Engineer: A phenylalanine, one helical turn past a pair of prolines, marks the binding site on this bacterial MarR family transcriptional regulator.

The target sequence is MAQVVRANYNRMQVHLGKLGLYPGQPPILFMLWEQDGRTQTELCERLELKPATITVMLRRMEKAGLIKRKTDENDLRVSRVYLTEQGRQIRSKVEEAVRALDDECFDGFIEEEKVLLRRFLIHIRNNLIKS

The starting binder, a 90-residue minibinder, is PPKTEEEKEIERSFNLWAFYFAMLAAKLAKKAKKKGDADADAVARVTFIGLLDARLEFKLSKNPSERKSAFFSFLRFLSLFEERRRRRRR

A model of the two together, with the target as the first chain:
């Protein structure tokens, strides 16, 4: 299982890398697609990142043209993060990458095998929760 | 076969939420391995199993009603996972 988790993550990064995205950027984009204009502090807290880490990530994303940062109009100590048009539009490309990864993951499976796999996963999960 | 706007929205939402939690599970697994935290590693693995189950349920759904049901079951799973994460942080 640990190897499957790692392989899935690595393949996901290959697909996202074709879009010019670095590890850690997609969760930030997801939060902004859900609600634009989130504060840098909110992103830091929700993603459990160190302040130095998120600063570097946001600077890289801004340089790539995905976001822009602005000081809050009501509190000059607050930095808010906004999507650019490019940052909004890349959502569909990320969705395509997720579908492509899903297709890779289940390539060569027939319907009966997917049903059995799901049944086995449910059985494993139920055994782990029980005990 | 043509999809309604609601069906397209459900599929998009499912894909994005599954993507978000896959990234989160992988991040938790990496952090747990670095710190030697076996409990956090187990949580990450169980989360990934649940994500695979939800993806398969969604893919195997025969009609829009079943896909919508699978999506809401998936959201319930994510809500329980988020509560368990919050409790661990106190």
């Amino acid at each position: 299982m640990a190897q499957v988790v790692r392989a899935n993550y690595n393949r996901m990064q290959v697909h996202l890398g074709k879009l010019g995205l670095y590890p850690g950027q997609p969760p930030i984009l997801f939060m902004l697609w859900e609600q634009d204009g989130r504060t840098q502090t909110e992103l830091c807290e929700r993603l459990e990142l160190k302040p130095a880490t998120i600063t570097v990530m946001l600077r890289r994303m801004e340089k790539a043209g995905l976001i822009k940062r602005k000081t809050d109009e009501n509190d000059l100590r607050v930095s808010r993060v906004y999507l650019t048009e490019q940052g909004r539009q890349i959502r569909s490309k990320v969705e395509e990458a997720v579908r492509a990864l899903d297709d890779e993951c289940f390539d060569g499976f027939i319907e009966e095998e997917k049903v059995l796999l799901r049944r086995f996963l449910i059985h494993i999960r139920n055994n782990l929760i029980k005990s | 076969p043509p999809k309604t706007e609601e069906e397209k929205e459900i599929e998009r939402s499912f894909n994005l939420w599954a993507f978000y939690f896959a990234m989160l599970a992988a991040k938790l697994a990496k952090k747990a391995k670095k710190k030697g935290d076996a409990d956090a590693d187990a949580v990450a693995r169980v989360t990934f199993i649940g994500l695979l189950d939800a993806r398969l349920e969604f893919k195997l759904s025969k009609n829009p009603s079943e896909r919508k049901s699978a999506f809401f079951s998936f959201l319930r799973f994510l809500s329980l996972f988020e509560e368990r994460r919050r409790r661990r942080r106190r």

Analyst: That is the target's Phe30, part of an oily patch met by the binder's first helix, while the second helix lies along a mix of greasy and charged residues. Every structure and outcome here is a model's prediction, presumably reasonable but unmeasured. Each trial changes the binder and is compared with the baseline, the best design so far.

Engineer: With tryptophan in place of Tyr20, in the first helix, is binding stronger or weaker?

Analyst: Weaker, by prediction. Tyr20 rests against the target's Pro27 and Phe30, whereas the variant has no reliable placement. The double ring may be too bulky here. Tyrosine stays.

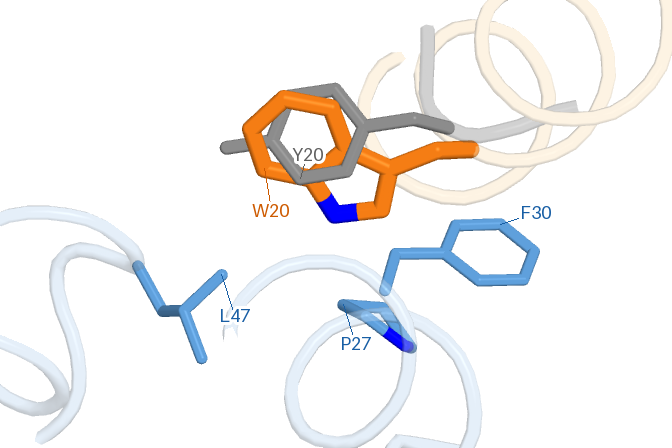
Tryptophan in place of Tyr20 near target Pro27, Phe30 and Leu47, with the old side chain gray, the new orange and target residues blue. Only one of the repeated predictions is pictured each time, with dashes for its possible hydrogen bonds; the discussion ignores those that don't recur across predictions.

Engineer: Up, down or flat for valine in place of Leu56 and proline in place of Glu57, in the second helix?

Analyst: Down, the model predicts, so both are dropped. Leu56 touches the target's Phe106, Lys114, Leu117 and Arg118, and Glu57 pairs with that arginine. The variant's pose is uncertain. Valine has less reach and proline disrupts helices, so either could be responsible.

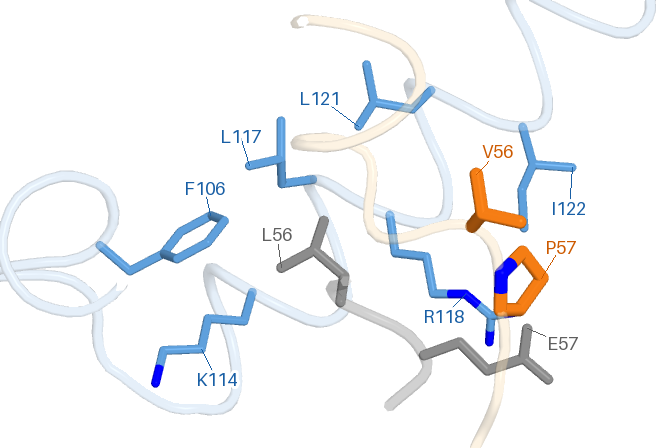
Valine at 56 and proline at 57, laid onto the earlier pose near target Phe106, Lys114, Leu117 and Arg118.

Engineer: Pick the word for tryptophan in place of Met23, in the first helix: stronger or weaker?

Analyst: Stronger, as modelled. Methionine touches the target's Tyr9 and Met12; tryptophan reaches Pro27 and Leu47, plausibly covering more oily surface. Binder Tyr20 loses Pro27, but binder Glu9 and Lys59 gain salt bridges to target Arg91 and Asp103. This becomes the baseline.

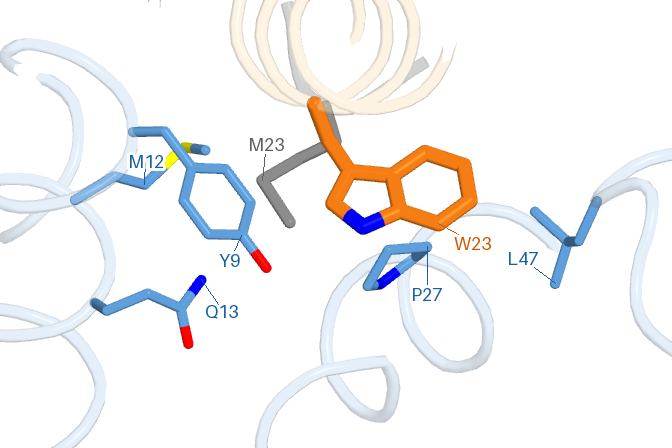
Tryptophan in place of Met23, with target Tyr9, Met12, Pro27 and Leu47.

Engineer: Do proline in place of Leu52 and isoleucine in place of Lys59, both in the second helix, outperform the baseline?

Analyst: No, predicted binding is far worse. Leu52 meets the target's Leu121, and Lys59 bridges to its Asp102 and Asp103. No dependable pose remains. Proline probably distorts the helix and isoleucine cannot pair with acids, but their effects are inseparable here. Neither is kept.

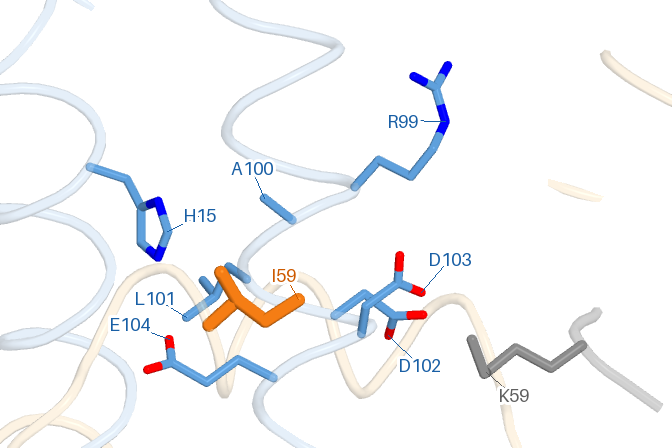
Isoleucine in place of Lys59, laid onto the earlier pose near target Asp102 and Asp103.

Engineer: Any benefit from lysine in place of Arg55, in the same helix?

Analyst: No predicted benefit, no harm. Lysine keeps the salt bridge to the target's Asp102 but loses Phe106, and binder Lys59 lets go of target Asp103. Either positive side chain seems adequate. Arginine stays.

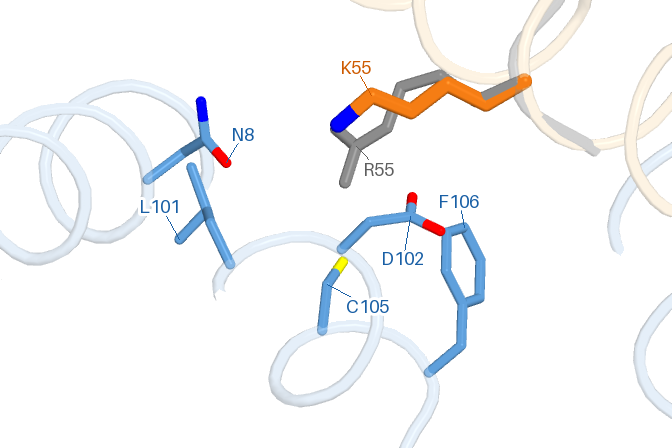
Lysine in place of Arg55, with target Asp102 and Phe106.

Engineer: What's the likely effect of leucine in place of Phe19, in the first helix, with serine in place of Arg55?

Analyst: Likely a loss in predicted binding. Phe19 sits among the target's Met12, Leu16, Pro26 and Val98, and Arg55 pairs with its Asp102. The model cannot place the variant firmly. Leucine may fit poorly, or the missing charge may matter. The baseline stands.

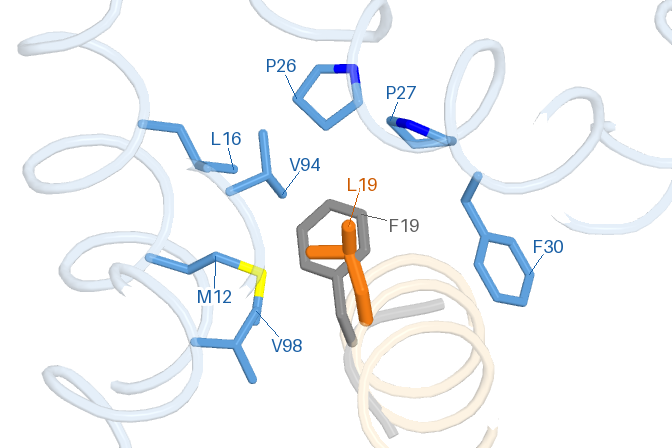
Leucine in place of Phe19, with target Met12, Leu16, Pro26 and Val98.

Engineer: Is phenylalanine in place of Tyr20 stronger or weaker than the baseline?

Analyst: Neither, about on par in the prediction. Tyrosine here touches the target's Phe30; phenylalanine adds Pro27, Met31 and Leu47, without a clear gain. The hydroxyl looks dispensable, and a single ring seems to suit better than tryptophan. Tyrosine remains.

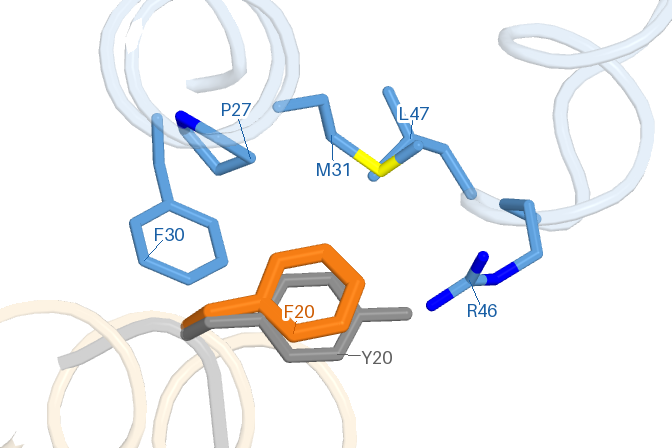
Phenylalanine in place of Tyr20, with target Pro27, Phe30, Met31 and Leu47.

Engineer: Up, down or flat for aspartate in place of Glu9, early in the first helix?

Analyst: Flat, as computed. The shorter acid loses the salt bridge to the target's Arg91, while binder Arg12 gains one to target Glu95. These may offset each other, or simply matter little. Glutamate stays.

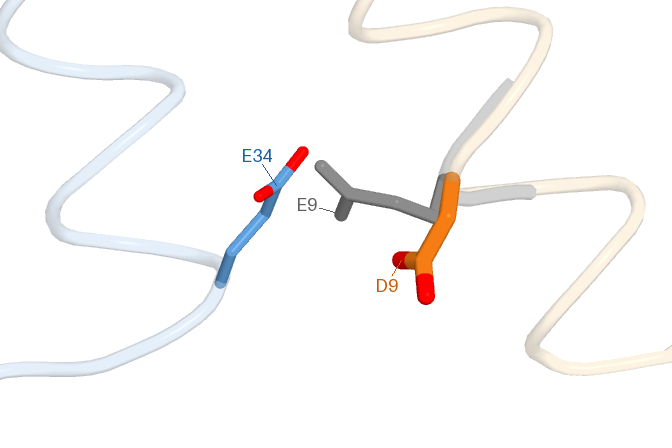
Aspartate in place of Glu9, with the old binder laid onto the new pose and target Glu34 drawn.

Engineer: Stronger or weaker with glutamate in place of Leu60, in the second helix, and lysine in place of Arg85, in the third?

Analyst: Much weaker, by prediction, and both are discarded. Leu60 lies against the target's Glu111, Lys114 and Val115, and Arg85 pairs with its Glu48. The variant finds no trustworthy pose. Lysine preserves the charge, so I suspect the acid beside Val115 and Glu111, though nothing isolates it.

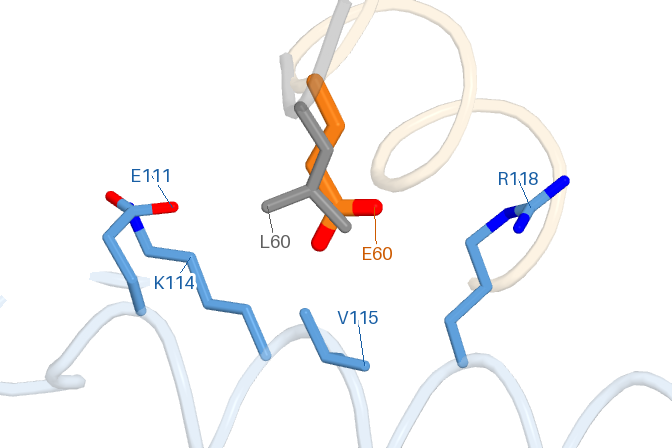
Glutamate in place of Leu60, with target Glu111, Lys114, Val115 and Arg118.

Engineer: Do methionine in place of Trp23 and tryptophan in place of Asp53, in the second helix, beat the baseline?

Analyst: No, they fall far short in the model. Trp23 covers the target's Pro27 and Leu47, and Asp53 bridges to its Arg118 and Arg125. The variant's position is unresolved. Reverting to methionine presumably surrenders the earlier gain, and a bulky neutral ring between arginines may add to the cost. Neither carries forward.

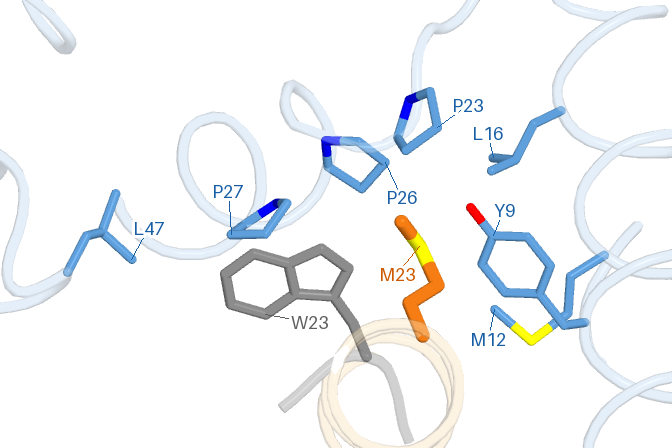
Methionine in place of Trp23, with target Tyr9, Met12, Pro27 and Leu47.

Engineer: Any benefit from lysine in place of Arg12, in the first helix?

Analyst: Yes, a predicted benefit. Both side chains touch the target's Glu95 and sit near its like-charged Arg91, but lysine adds a hydrogen bond to Ser92. Binder Asn15 also gains one to target Glu95, and binder Tyr20 reaches target Met31. The slimmer tip may let the helix settle better. This is the new baseline.

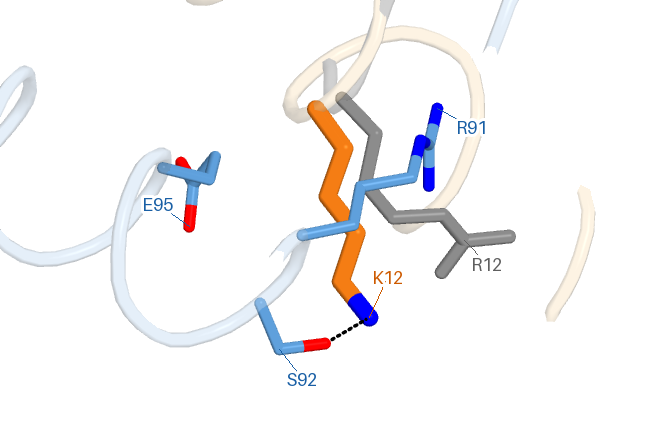
Lysine in place of Arg12, with target Arg91, Ser92 and Glu95.

Engineer: What's the likely effect of histidine in place of Lys27 and leucine in place of Ala29, farther along that helix?

Analyst: Likely a gain, the model says, and both join the baseline. Histidine keeps lysine's hydrogen bonds to the backbone of target Leu47 and Glu48. Alanine has no lasting contact, whereas leucine reaches the target's Ala2 and Val5. Binder Leu28 and Lys31 also engage target Glu48. The added oily contact could explain it, but this trial cannot divide the credit.

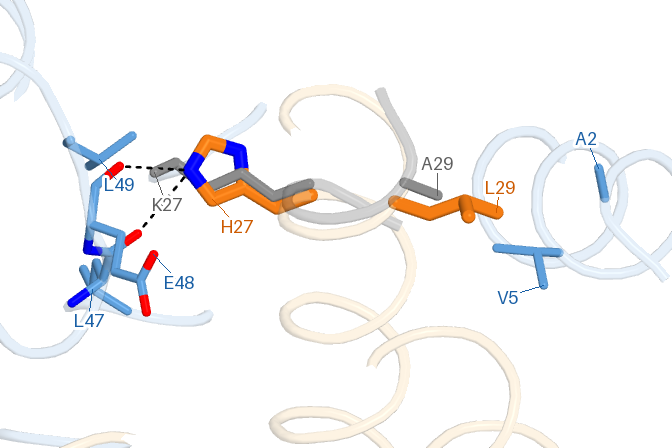
Histidine at 27 and leucine at 29, with target Ala2, Val5, Leu47 and Glu48.

Engineer: Are methionine in place of Phe19 and glutamate in place of Gly50, in the second helix, stronger or weaker than the baseline?

Analyst: Stronger, as predicted, so both are adopted. Flexible methionine keeps the target's Met12, Pro26 and Val98, trading Leu16 for Val94. Glycine only grazes target Arg125; glutamate forms a salt bridge with it, as binder Asp53 loses its own. Glutamate also suits a helix better than glycine. Either change could carry the gain.

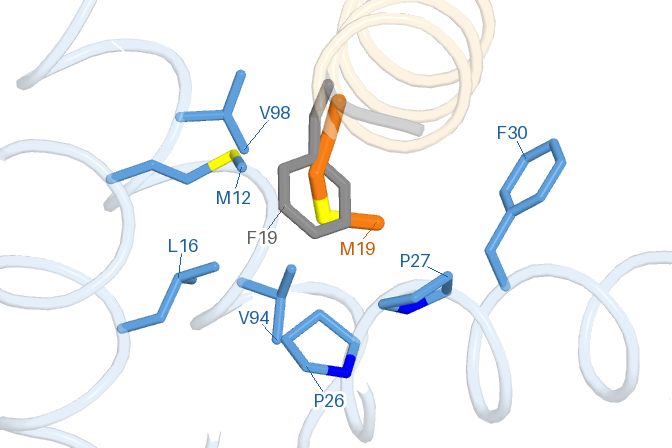
Methionine in place of Phe19, with target Met12, Leu16, Pro26, Val94 and Val98.

Engineer: Up, down or flat for lysine back in place of His27?

Analyst: Flat, in the prediction. Lysine retains the hydrogen bond to the backbone of target Glu48 but loses the one to Leu47. Either donor seems to serve, which suggests Leu29 supplied most of that paired gain. Histidine stays.

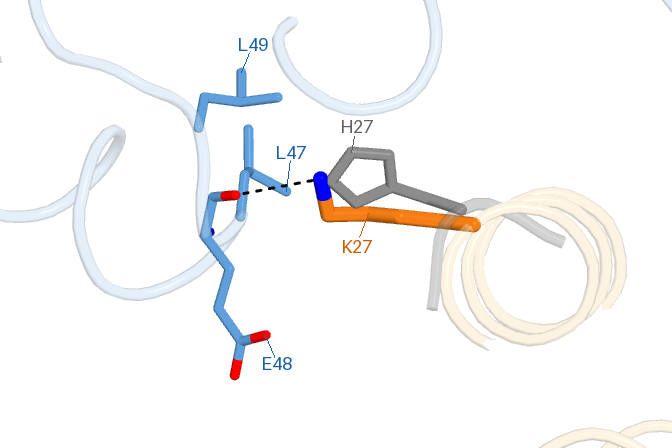
Lysine in place of His27, with target Leu47, Glu48 and Leu49.

Engineer: Stronger or weaker with histidine in place of Lys33, late in the first helix?

Analyst: Neither; the modelled binding is about equal. Lysine just brushes the target's Ala2, and histidine makes no persistent contact. The position appears peripheral, and the baseline holds.

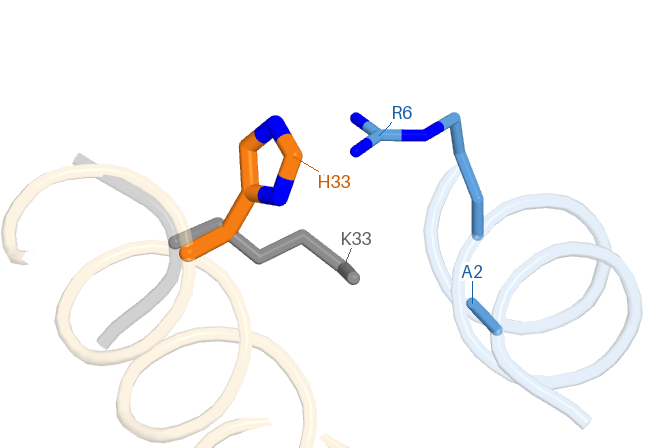
Histidine in place of Lys33, with target Ala2 and Arg6.

Engineer: Do glutamate in place of Asp53 and tyrosine in place of Arg85 outperform the baseline?

Analyst: No, predicted performance is on par. The longer acid switches from the target's Arg118 to Arg125, whose bridge to binder Glu50 disappears. Tyrosine still touches target Glu48 but loses that salt bridge and a hydrogen bond to the backbone of target Arg46. The acids seem largely to swap roles. Neither change is retained.

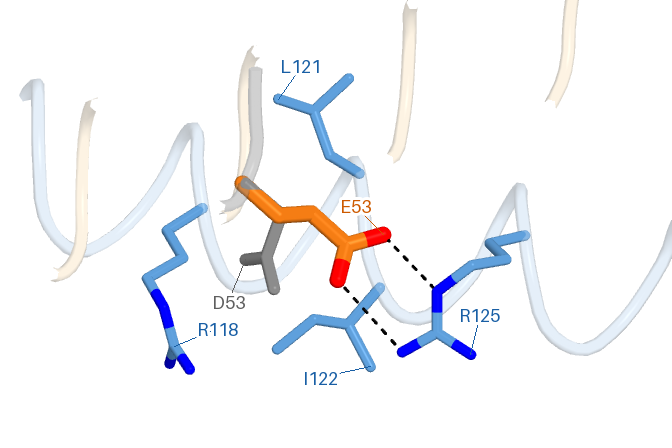
Glutamate in place of Asp53, with target Arg118, Leu121, Ile122 and Arg125.

Engineer: Any benefit from tyrosine in place of Met19 and leucine in place of Trp23?

Analyst: None. Together they are a large predicted liability. Tyrosine gains the target's Leu16 but loses Pro26 and Val94. Leucine keeps target Tyr9 and Pro27 but misses Gly24 and Leu47. A hydroxyl in an oily pocket and a smaller neighbor could both hurt. The baseline is unchanged.

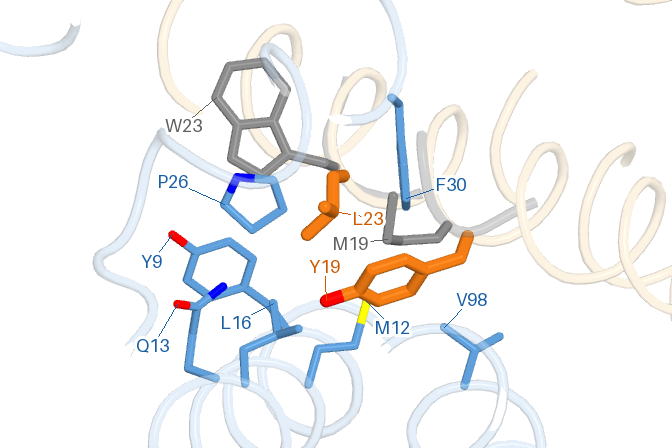
Tyrosine at 19 and leucine at 23, with target Tyr9, Met12, Leu16, Pro26 and Val98.

Engineer: What's the likely effect of phenylalanine in place of Glu57?

Analyst: Likely no real change, by prediction. The salt bridge to the target's Arg118 goes, but the ring still lies against that arginine. Aromatic rings can interact well with positive groups, which may compensate. Glutamate stays.

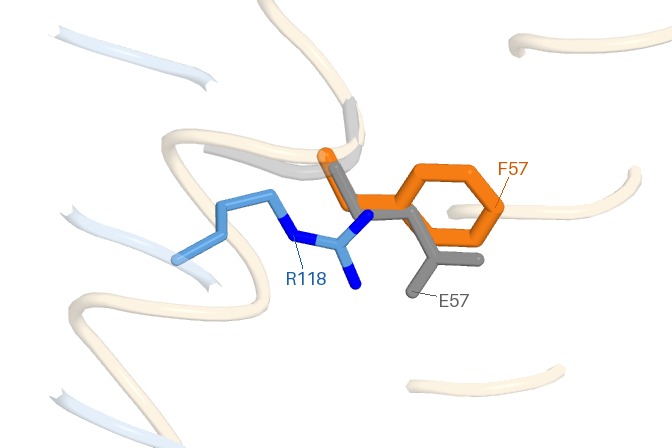
Phenylalanine in place of Glu57, with target Arg118.

Engineer: Are lysine in place of Asn15, in the first helix, and lysine in place of Ala42, in the second, stronger or weaker?

Analyst: Neither, about level as computed. Lys15 trades the target's Val98 for Arg99 and a salt bridge to Asp102. Lys42 bonds to the backbone of target Leu128, where alanine has no stable contact. However, binder Glu9 and Glu11 lose their bridges to target Arg91 and Arg99, perhaps cancelling the gains. Neither is kept.

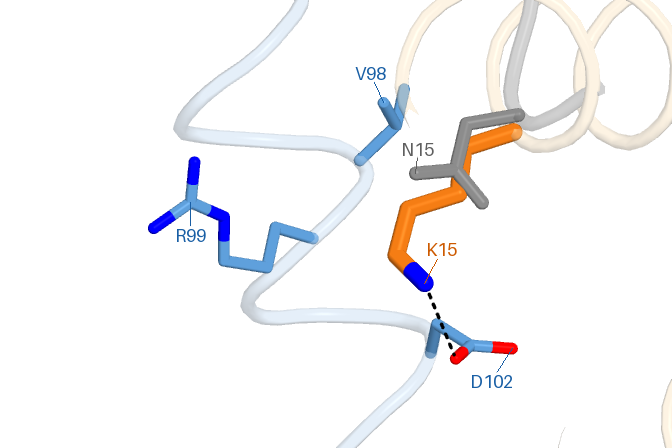
Lysine in place of Asn15, with target Val98, Arg99 and Asp102.

Engineer: Which design comes out best overall?

Analyst: The one carrying Lys12, Met19, Trp23, His27, Leu29 and Glu50. It is predicted to bind far better than the start, with a confidently modelled interface.

Its sequence is PPKTEEEKEIEKSFNLWAMYFAWLAAHLLKKAKKKGDADADAVARVTFIELLDARLEFKLSKNPSERKSAFFSFLRFLSLFEERRRRRRR

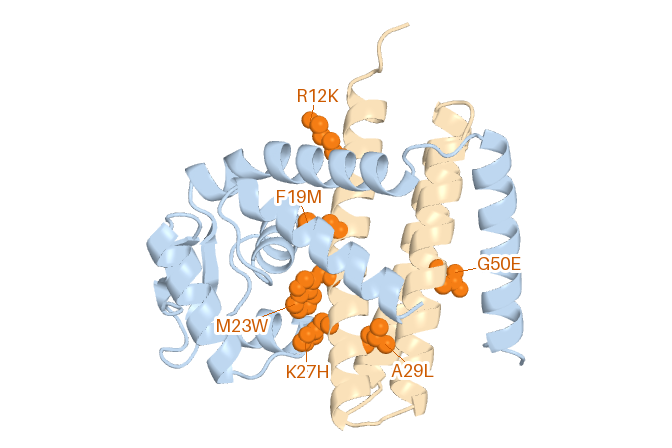
The final complex, with the target pale blue, the binder pale orange and side chains that differ from the start as orange spheres.

Engineer: So what does this target want from a binder?

Analyst: The predictions favor a closely fitted oily face on the first helix: tryptophan at 23 across target Pro27 and Leu47, a single aromatic ring at 20 against target Phe30, methionine at 19 by target Val94 and Val98, and leucine at 29 by target Val5. Lysine is preferred to arginine at 12, and either tested hydrogen-bond donor serves at 27.

On the second helix, the favored design keeps leucines at 52, 56 and 60, acids at 50 and 53 facing target Arg125 and Arg118, and positive residues at 55 and 59 facing target Asp102 and Asp103. Binder positions 9, 33 and 57 tolerate some variation, and extra contacts alone need not help.

The predictions argue against tryptophan at 20. Less certainly, since these come from paired changes, they disfavor prolines in the second helix, leucine at 23, leucine or tyrosine at 19, an acid at 60, and removing the charge at 53, 55 or 59.